# Changing a nanobody against a MazF family regulator

The target is a MazF family transcriptional regulator from Gammaproteobacteria.

Target sequence: MGALTTGQVVVLPFPFSDLTQNKSRPALLLANAERGDWVACQITSRAYTDIRAIEINNDNFIDGSLHCVSYARVGKLFTAHESLFSGIVGKLGEEKLNEIKSAVISLLQNTNDTSL

Starting nanobody, numbered sequentially along the chain: QVQLQESGGGLVQPGGSLRLSCAASGSVGDIFGMGWYRQAPGKQREPVAISATGFDPEYAEPVKGRFTISRDNAQNKVYLQMNSLKPEDTAVYYCWLLEDRGAPESWGQGTQVTVSS

Predicted complex (target, then binder):
């Protein structure tokens, strides 16, 4: 496994995909959680009614791309070990990465449990 | 060394419902995903519904709106609620499990679902 960094978009090898009918699920790496674990968020091609989704387009990548407009779902955080990642498809530039990270930070700092 | 045990299959009329269950036992590590595949006679095994940690459940197009996957992570179980069943849903349904640490996929032995008049 090559060196992973925050801002990279990795893929998990699942039979269904939100993107281009491929059997892959993309995720954005947000934080190194040590020992090969990463905090990540889901990427999808369909934001539907997710008011927290942040749009990612090809101009936001400094390397690679997802080939279509996609969305980082900042409310769908998870941890996964890097051994599940079947590949790296790109890396976001700092501006978009910081926008997404700021949205995650704002979500975590919100102590109001009132339904939207 | 993970063992998957399915239950809940059977014979049902069109429009009926079934609930499949699968329990994982043995040397189960951290589970990243569980789900259901099916294989009809003379066809290849195909994914039906997948539940993975951190992702919304995903469904094969023919079952969207009719099938619902759910998990009991405390008991390492996965369920498939199958409503509005059709003859084309007739198949052996297999439980599927993927561990977080890159272990091989695990499969159950299958449970038969038959939808006929």
């Amino acid at each position: 496994m090559g060196a992973l960094t925050t801002g990279q978009v990795v893929v998990l090898p699942f039979p269904f995909s939100d993107l281009t009918q491929n059997k892959s699920r993309p995720a954005l790496l947000l934080a190194n959680a040590e020992r090969g674990d990463w905090v990540a968020c889901q990427i999808t091609s369909r934001a539907y009614t997710d008011i927290r989704a942040i749009e990612i387009n090809n101009d936001n990548f400094i390397d690679g791309s997802l080939h279509c407009v996609s969305y980082a779902r900042v409310g769908k955080l998870f941890t996964a070990h890097e051994s599940l990642f079947s590949g790296i498809v790109g890396k976001l530039g700092e501006e978009k990465l910081n926008e997404i990270k700021s949205a995650v930070i704002s979500l975590l700092q919100n102590t109001n449990d009132t339904s939207l | 060394q993970v063992q998957l045990q399915e239950s809940g299959g059977g014979l049902v009329q069109p429009g009926g419902s079934l609930r499949l269950s699968c329990a994982a036992s043995g040397s189960v590590g951290d589970i990243f995903g569980m789900g259901w595949y099916r294989q009809a006679p003379g066809k290849q095994r195909e994914p039906v519904a997948i539940s993975a940690t951190g992702f919304d459940p995903e469904y094969a197009e023919p079952v969207k709106g009719r099938f619902t996957i759910s998990r009991d992570n405390a008991q390492n179980k996965v369920y498939l609620q199958m409503n509005s069943l059709k003859p084309e849903d007739t198949a052996v349904y297999y439980c599927w499990l993927l561990e977080d640490r890159g272990a091989p996929e695990s499969w159950g032995q299958g449970t038969q679902v038959t939808v006929s008049s």

All structures and outcomes here are computed, not measured, with each effect coming from a comparison of predicted interfaces.

## Step 1

In the binder's CDR2, Ala52 rests on target Phe14 and Thr53 grazes target Phe78. What do A52V and T53D do to the starting design?

They make it a poorer predicted binder, with no reliable placement on the target. Valine may crowd Phe14, or aspartate may bring an unwelcome charge beside Phe78.

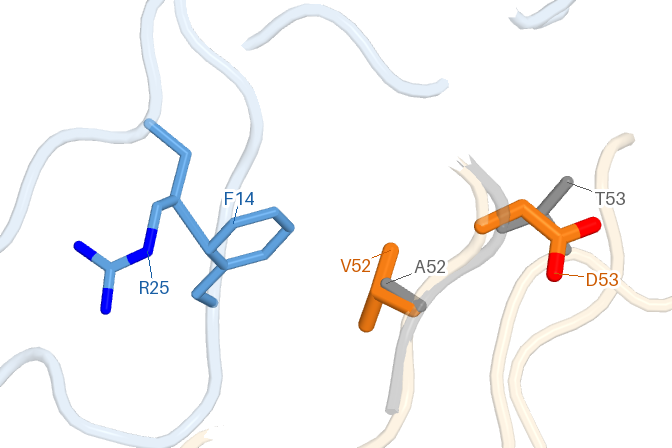
A52V and T53D near target Phe14 and Arg25, with old side chains gray, new ones orange and target residues blue. Only one of the repeated predictions is pictured each time, with dashes for its possible hydrogen bonds; a bond that most other predictions lack is treated as absent in the text.

## Step 2

In CDR3, Glu99 brushes target Leu84, while Arg101 forms a salt bridge with target Asp37 and both touches and hydrogen-bonds to target His81. How do E99D and R101H fare?

The variant is a poorer predicted binder, and its position is uncertain. Histidine, shorter and mostly neutral, probably cannot replace arginine opposite Asp37.

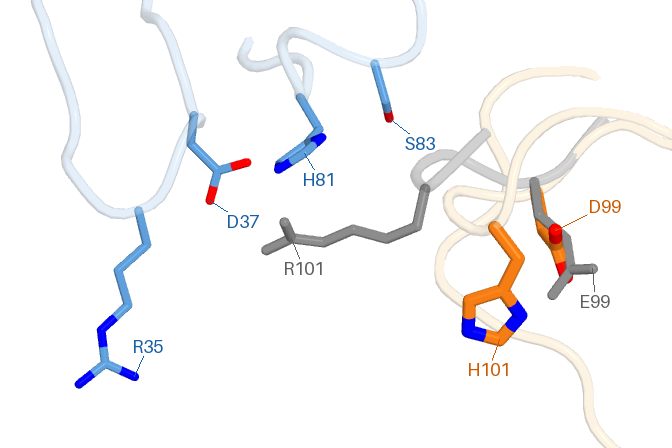
R101H and E99D overlaid on the earlier pose, near target Arg35, Asp37, His81 and Ser83.

## Step 3

Binder Tyr59 lightly touches target Phe16. Binder Trp96 and Leu98 lie against target Phe14, and Leu98 also reaches target Leu84. What follows from Y59R, W96Y and L98M?

A poorer predicted binder results, without a dependable complex. The smaller ring at 96 might cover less of the hydrophobic surface, but any of the three changes could be responsible.

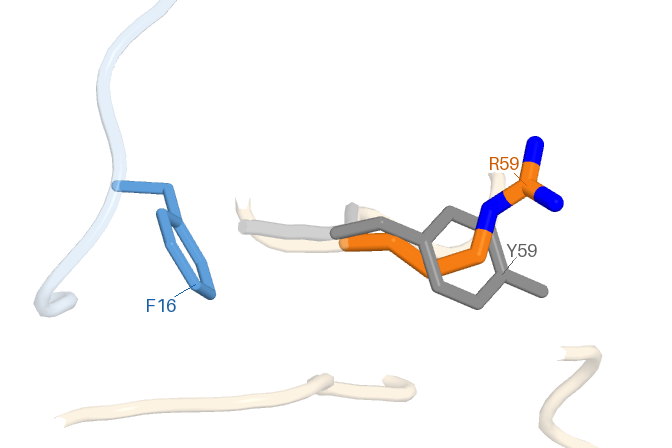
Y59R overlaid on the earlier pose, beside target Phe16.

## Step 4

The backbone of binder Gly54 hydrogen-bonds to target Gln42, Tyr59 skims target Phe16, and Arg101 holds target Asp37 and His81. What happens with G54R, Y59W and R101G?

This is a poorer predicted binder with no settled pose. Glycine at 101 cannot form the salt bridge, and arginine may be too bulky at 54.

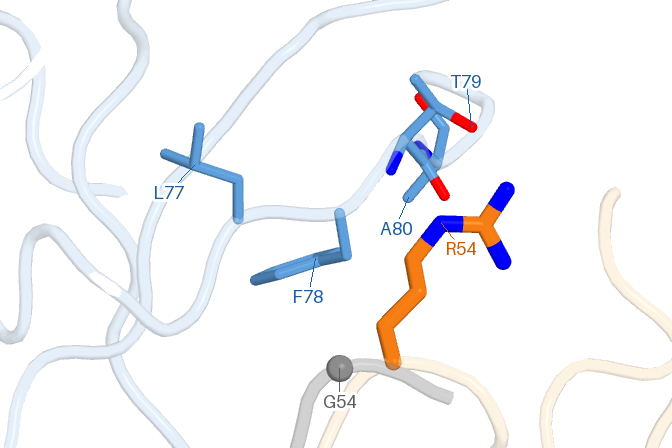
G54R overlaid on the earlier pose, near target Leu77, Phe78, Thr79 and Ala80.

## Step 5

Binder Phe55 nestles among target Leu12, Phe14, Arg25, Gln42 and Phe78, next to the Gly54 backbone bond. Binder Asp100 sits near the like charge of target Asp37. How do G54A, F55L and D100G compare?

Together they give a poorer predicted binder that cannot be placed with confidence. Losing the broad ring at 55 may outweigh any relief of charge repulsion.

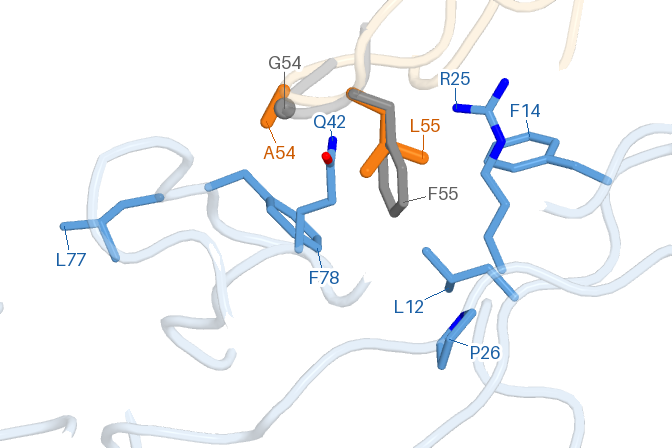
F55L and G54A overlaid on the earlier pose, among target Leu12, Phe14, Arg25, Gln42 and Phe78.

## Step 6

Phe32 in CDR1 contacts target Leu12, Phe14, Phe78 and Leu84, and Leu98 in CDR3 contacts target Phe14 and Leu84. What do F32Y and L98Y do?

They make a far better predicted binder, which becomes the best design so far. Both tyrosines pack against target Pro13 and Leu84. Tyr32 also keeps the Leu12 contact and hydrogen-bonds to the Pro13 backbone. Elsewhere, binder Ile50 and Glu58 gain contact with target Phe14, while Glu58 stops packing against target Arg25 but keeps their salt bridge.

Tyrosine plausibly suits this site because its ring covers hydrophobic side chains while its hydroxyl can satisfy a backbone group. The gain belongs to the pair, since neither change is tried alone.

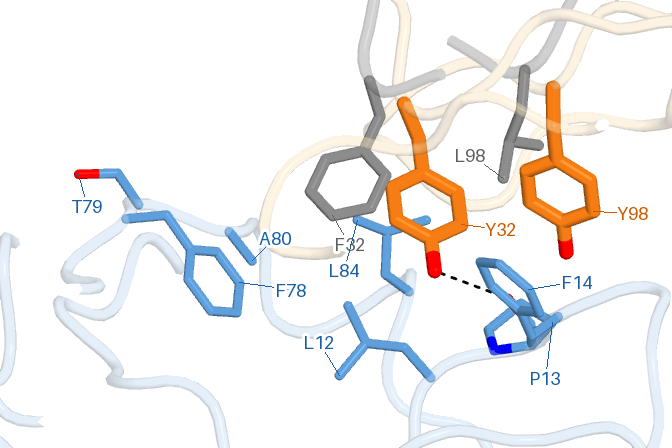
F32Y and L98Y among target Leu12, Pro13, Phe14, Phe78 and Leu84.

## Step 7

With both tyrosines carried forward, binder Ile50 lies on target Phe14, Pro15 and Phe16, and Asp100 touches target Leu84. What is the effect of I50V and D100G?

The result is a far poorer predicted binder, lacking a trustworthy pose. Both changes trim side chains that touch the target, but the contacts do not establish a cause.

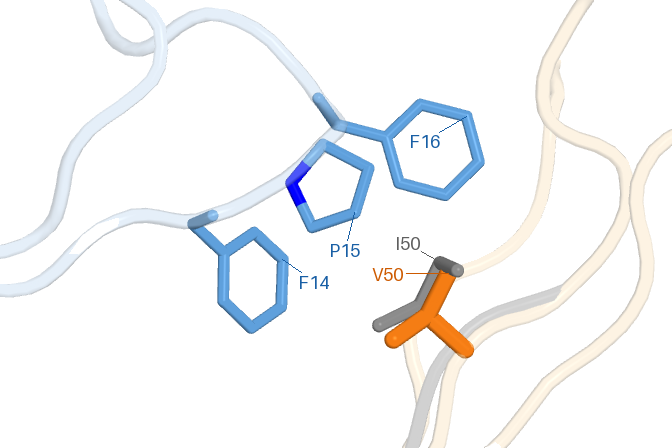
I50V overlaid on the earlier pose, beside target Phe14, Pro15 and Phe16.

## Step 8

Binder Tyr32 and Tyr98 meet target Pro13 and Leu84, while Pro104 in CDR3 has no lasting target contact. How does the design respond to Y32F, Y98L and P104R?

It becomes a poorer predicted binder. Phe32 keeps target Leu12 and Leu84, and Leu98 keeps Leu84, but both lose Pro13. Arg104 finds no steady partner. Binder Asp100 gains contact with target Ala80 and His81, including a hydrogen bond to the His81 backbone, which apparently does not repay the lost packing and hydrogen bond at Pro13.

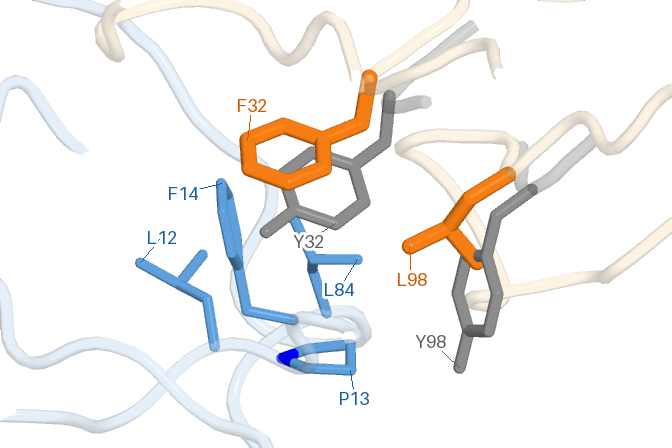
Y32F and Y98L near target Leu12, Pro13, Phe14 and Leu84.

## Step 9

Binder Tyr32 bonds to the target's Pro13 backbone. Binder Glu58 pairs with target Arg25 and lies on Phe14 and Phe16, and binder Tyr59 grazes Phe16. What comes of Y32L, E58D and Y59F?

A far poorer predicted binder emerges, its placement unresolved. Leucine cannot supply the hydroxyl's hydrogen bond, and aspartate may be too short to reach Arg25 well.

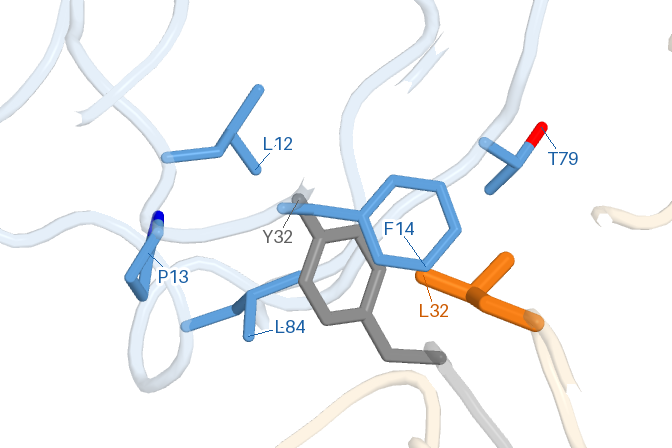
Y32L near target Leu12, Pro13, Phe14, Thr79 and Leu84.

## Step 10

Binder Glu58 bridges to target Arg25, Glu99 brushes target Leu84, and the Gly102 backbone hydrogen-bonds to target Ser83. Where do E58H, E99A and G102S lead?

They lead to a much poorer predicted binder with no convincing complex. Losing the negative charge opposite Arg25 is a likely cost, and serine may restrict the loop at 102.

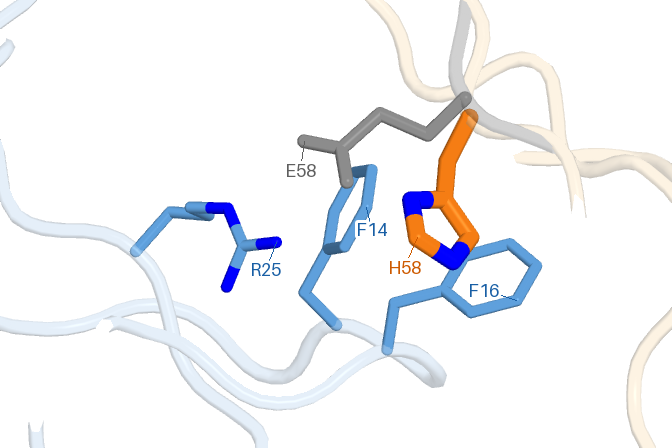
E58H overlaid on the earlier pose, near target Phe14, Phe16 and Arg25.

## Step 11

Binder Gly54 bonds through its backbone to target Gln42, and Tyr59 only just reaches target Phe16. What do G54K and Y59W bring?

The variant is a far poorer predicted binder and has no reliable pose. As in step 4, a long side chain at 54 may not fit, although both variants also carry Trp59, which could be at fault.

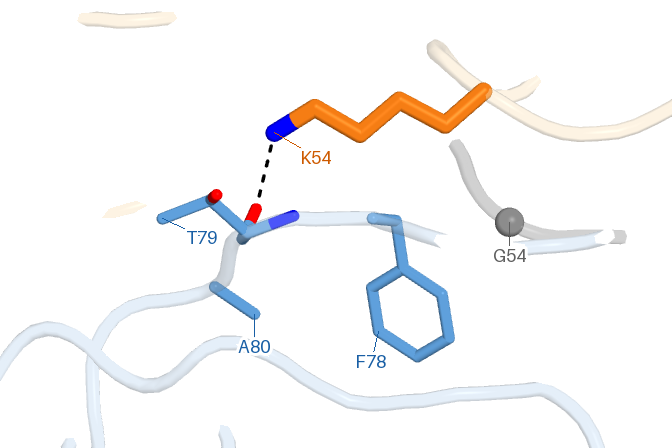
G54K near target Phe78, Thr79 and Ala80.

## Step 12

Binder Tyr59 skims target Phe16, and Asp100 rests on target Leu84. How do Y59R and D100N fare?

They produce a far poorer predicted binder that sits differently on the target. Arg59 has no steady contact, and Asn100 makes a backbone-to-backbone hydrogen bond with target Ile88. The modest contacts of the old residues do not explain the shift.

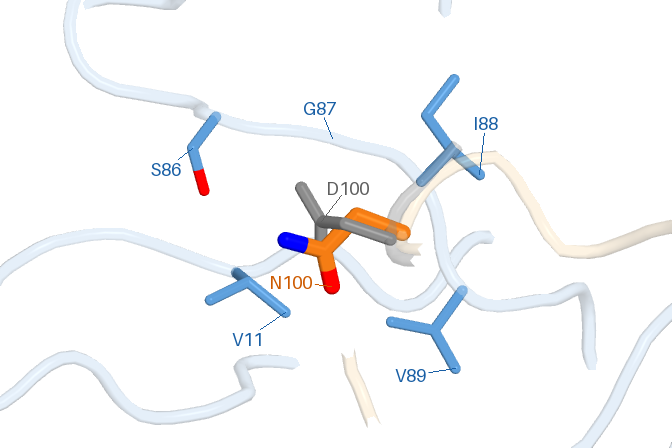
D100N with the old binder laid onto the new pose, near target Val11, Ser86, Gly87, Ile88 and Val89.

## Step 13

Binder Tyr32 hydrogen-bonds to the target's Pro13 backbone, and the Gly102 backbone bonds to target Ser83. What happens with Y32F and G102A?

This pair makes a far poorer predicted binder. Phe32 keeps target Leu12 and Leu84 but loses Pro13, and Ala102 has no stable contact. Binder Tyr37 and Trp96 also leave target Pro15, and Ile50 leaves target Phe14. One or both hydrogen bonds may help seat the wider interface.

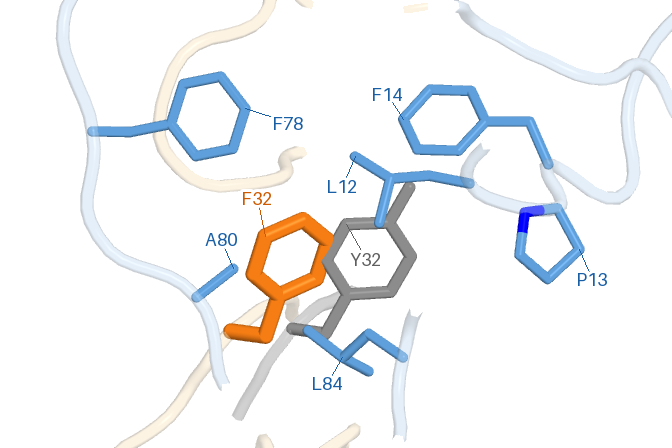
Y32F among target Leu12, Pro13, Phe14, Phe78 and Leu84.

## Step 14

Binder Ala52 touches target Phe14, and Phe55 sits among target Leu12, Phe14, Arg25, Gln42 and Phe78. What results from A52G and F55Y?

The design is a much poorer predicted binder, with its position in doubt. The new hydroxyl may lack room or a partner, and glycine removes the methyl group that lies against Phe14.

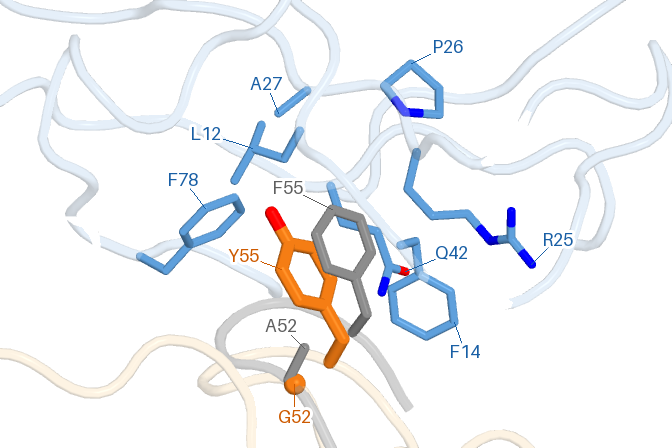
F55Y and A52G overlaid on the earlier pose, among target Leu12, Phe14, Arg25, Gln42 and Phe78.

## Step 15

Binder Glu58 pairs with target Arg25, and Trp96 now lies against target Pro15. What do E58K and W96M do?

They yield a far poorer predicted binder with no well-defined placement. Lysine would face Arg25 with a like charge, and methionine gives up an aromatic face of the kind that packs well on proline.

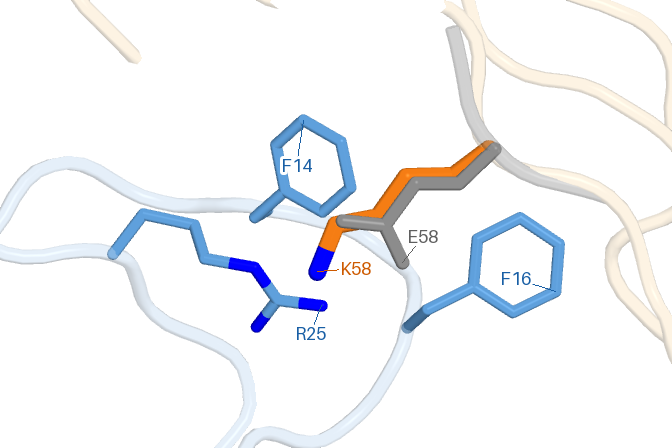
E58K overlaid on the earlier pose, near target Phe14, Phe16 and Arg25.

## Step 16

Binder Ile50 covers target Phe14, Pro15 and Phe16, Asp100 touches target Leu84, and Pro104 has no steady partner. How do I50V, D100G and P104R fare together?

They give a better predicted binder, and all three join the best design so far. Val50 touches the same target residues as isoleucine, Gly100 grazes target His81, Ser83 and Leu84, and Arg104 makes no lasting contact.

Only P104R separates this variant from step 7, so it makes the difference in this setting, though the contacts do not show why. Replacing proline might let CDR3 settle differently. The same change does not offset the loss of both tyrosines in step 8.

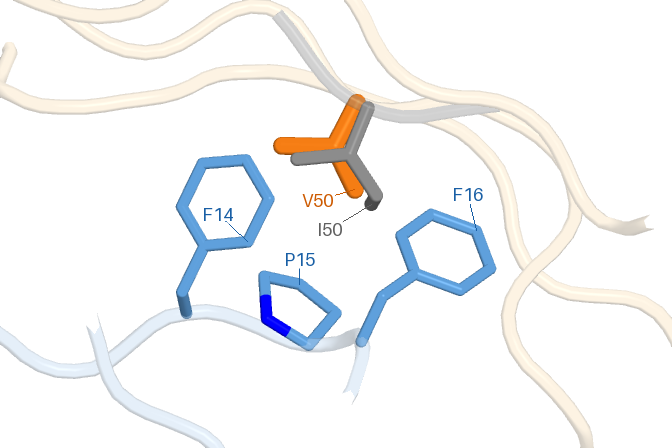
I50V beside target Phe14, Pro15 and Phe16.

## Step 17

Binder Val50 rests on target Phe14, Pro15 and Phe16, and the Gly54 backbone bonds to target Gln42. What follows from V50I and G54A?

The variant is a poorer predicted binder. Ile50 keeps the same partners, and Ala54 keeps the hydrogen bond while adding contact with target Phe78. However, binder Thr53 and Phe55 both lose Phe78, suggesting that the new methyl group displaces its neighbors.

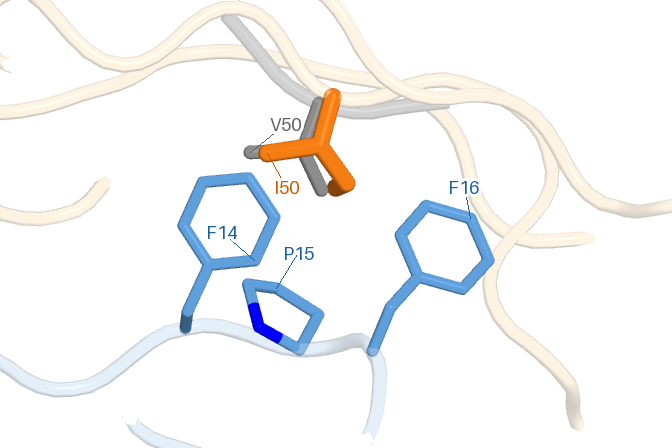
V50I beside target Phe14, Pro15 and Phe16.

## What this target wants

The best design overall comes from step 16. It carries F32Y, I50V, L98Y, D100G and P104R, and is a far better predicted binder than the start, with a confidently modelled interface.

Final sequence: QVQLQESGGGLVQPGGSLRLSCAASGSVGDIYGMGWYRQAPGKQREPVAVSATGFDPEYAEPVKGRFTISRDNAQNKVYLQMNSLKPEDTAVYYCWLYEGRGARESWGQGTQVTVSS

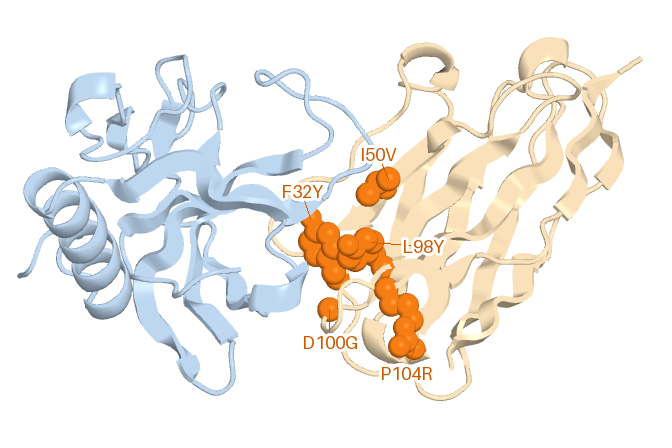
The whole final complex, with the target pale blue, the binder pale orange and side chains that differ from the start as orange spheres.

The predictions favor hydrophobic cover along target Leu12 to Phe16. Tyrosines at binder positions 32 and 98 span target Pro13 and Leu84, with Tyr32 bonding to the Pro13 backbone. Binder Tyr37, Pro47, Val50, Ala52, Ala60 and Trp96 cover the target's Phe14 to Phe16 loop, and Phe55 supplies a nonpolar ring among target Leu12, Phe14 and Phe78.

Around this core, they favor complementary charges: binder Glu58 with target Arg25, Asp56 with target Lys76, and Arg101 with target Asp37. Glycines at 54 and 102 provide backbone hydrogen bonds to target Gln42 and Ser83. Val50 and Gly100 are favored only in company with Arg104.

The predictions disfavor variants that remove the hydroxyl at 32, enlarge Gly54 or Gly102, or replace Phe55, Glu58, Tyr59, Trp96 or Arg101. Each of these changes comes with others, so the cautions apply most firmly to the combinations tried.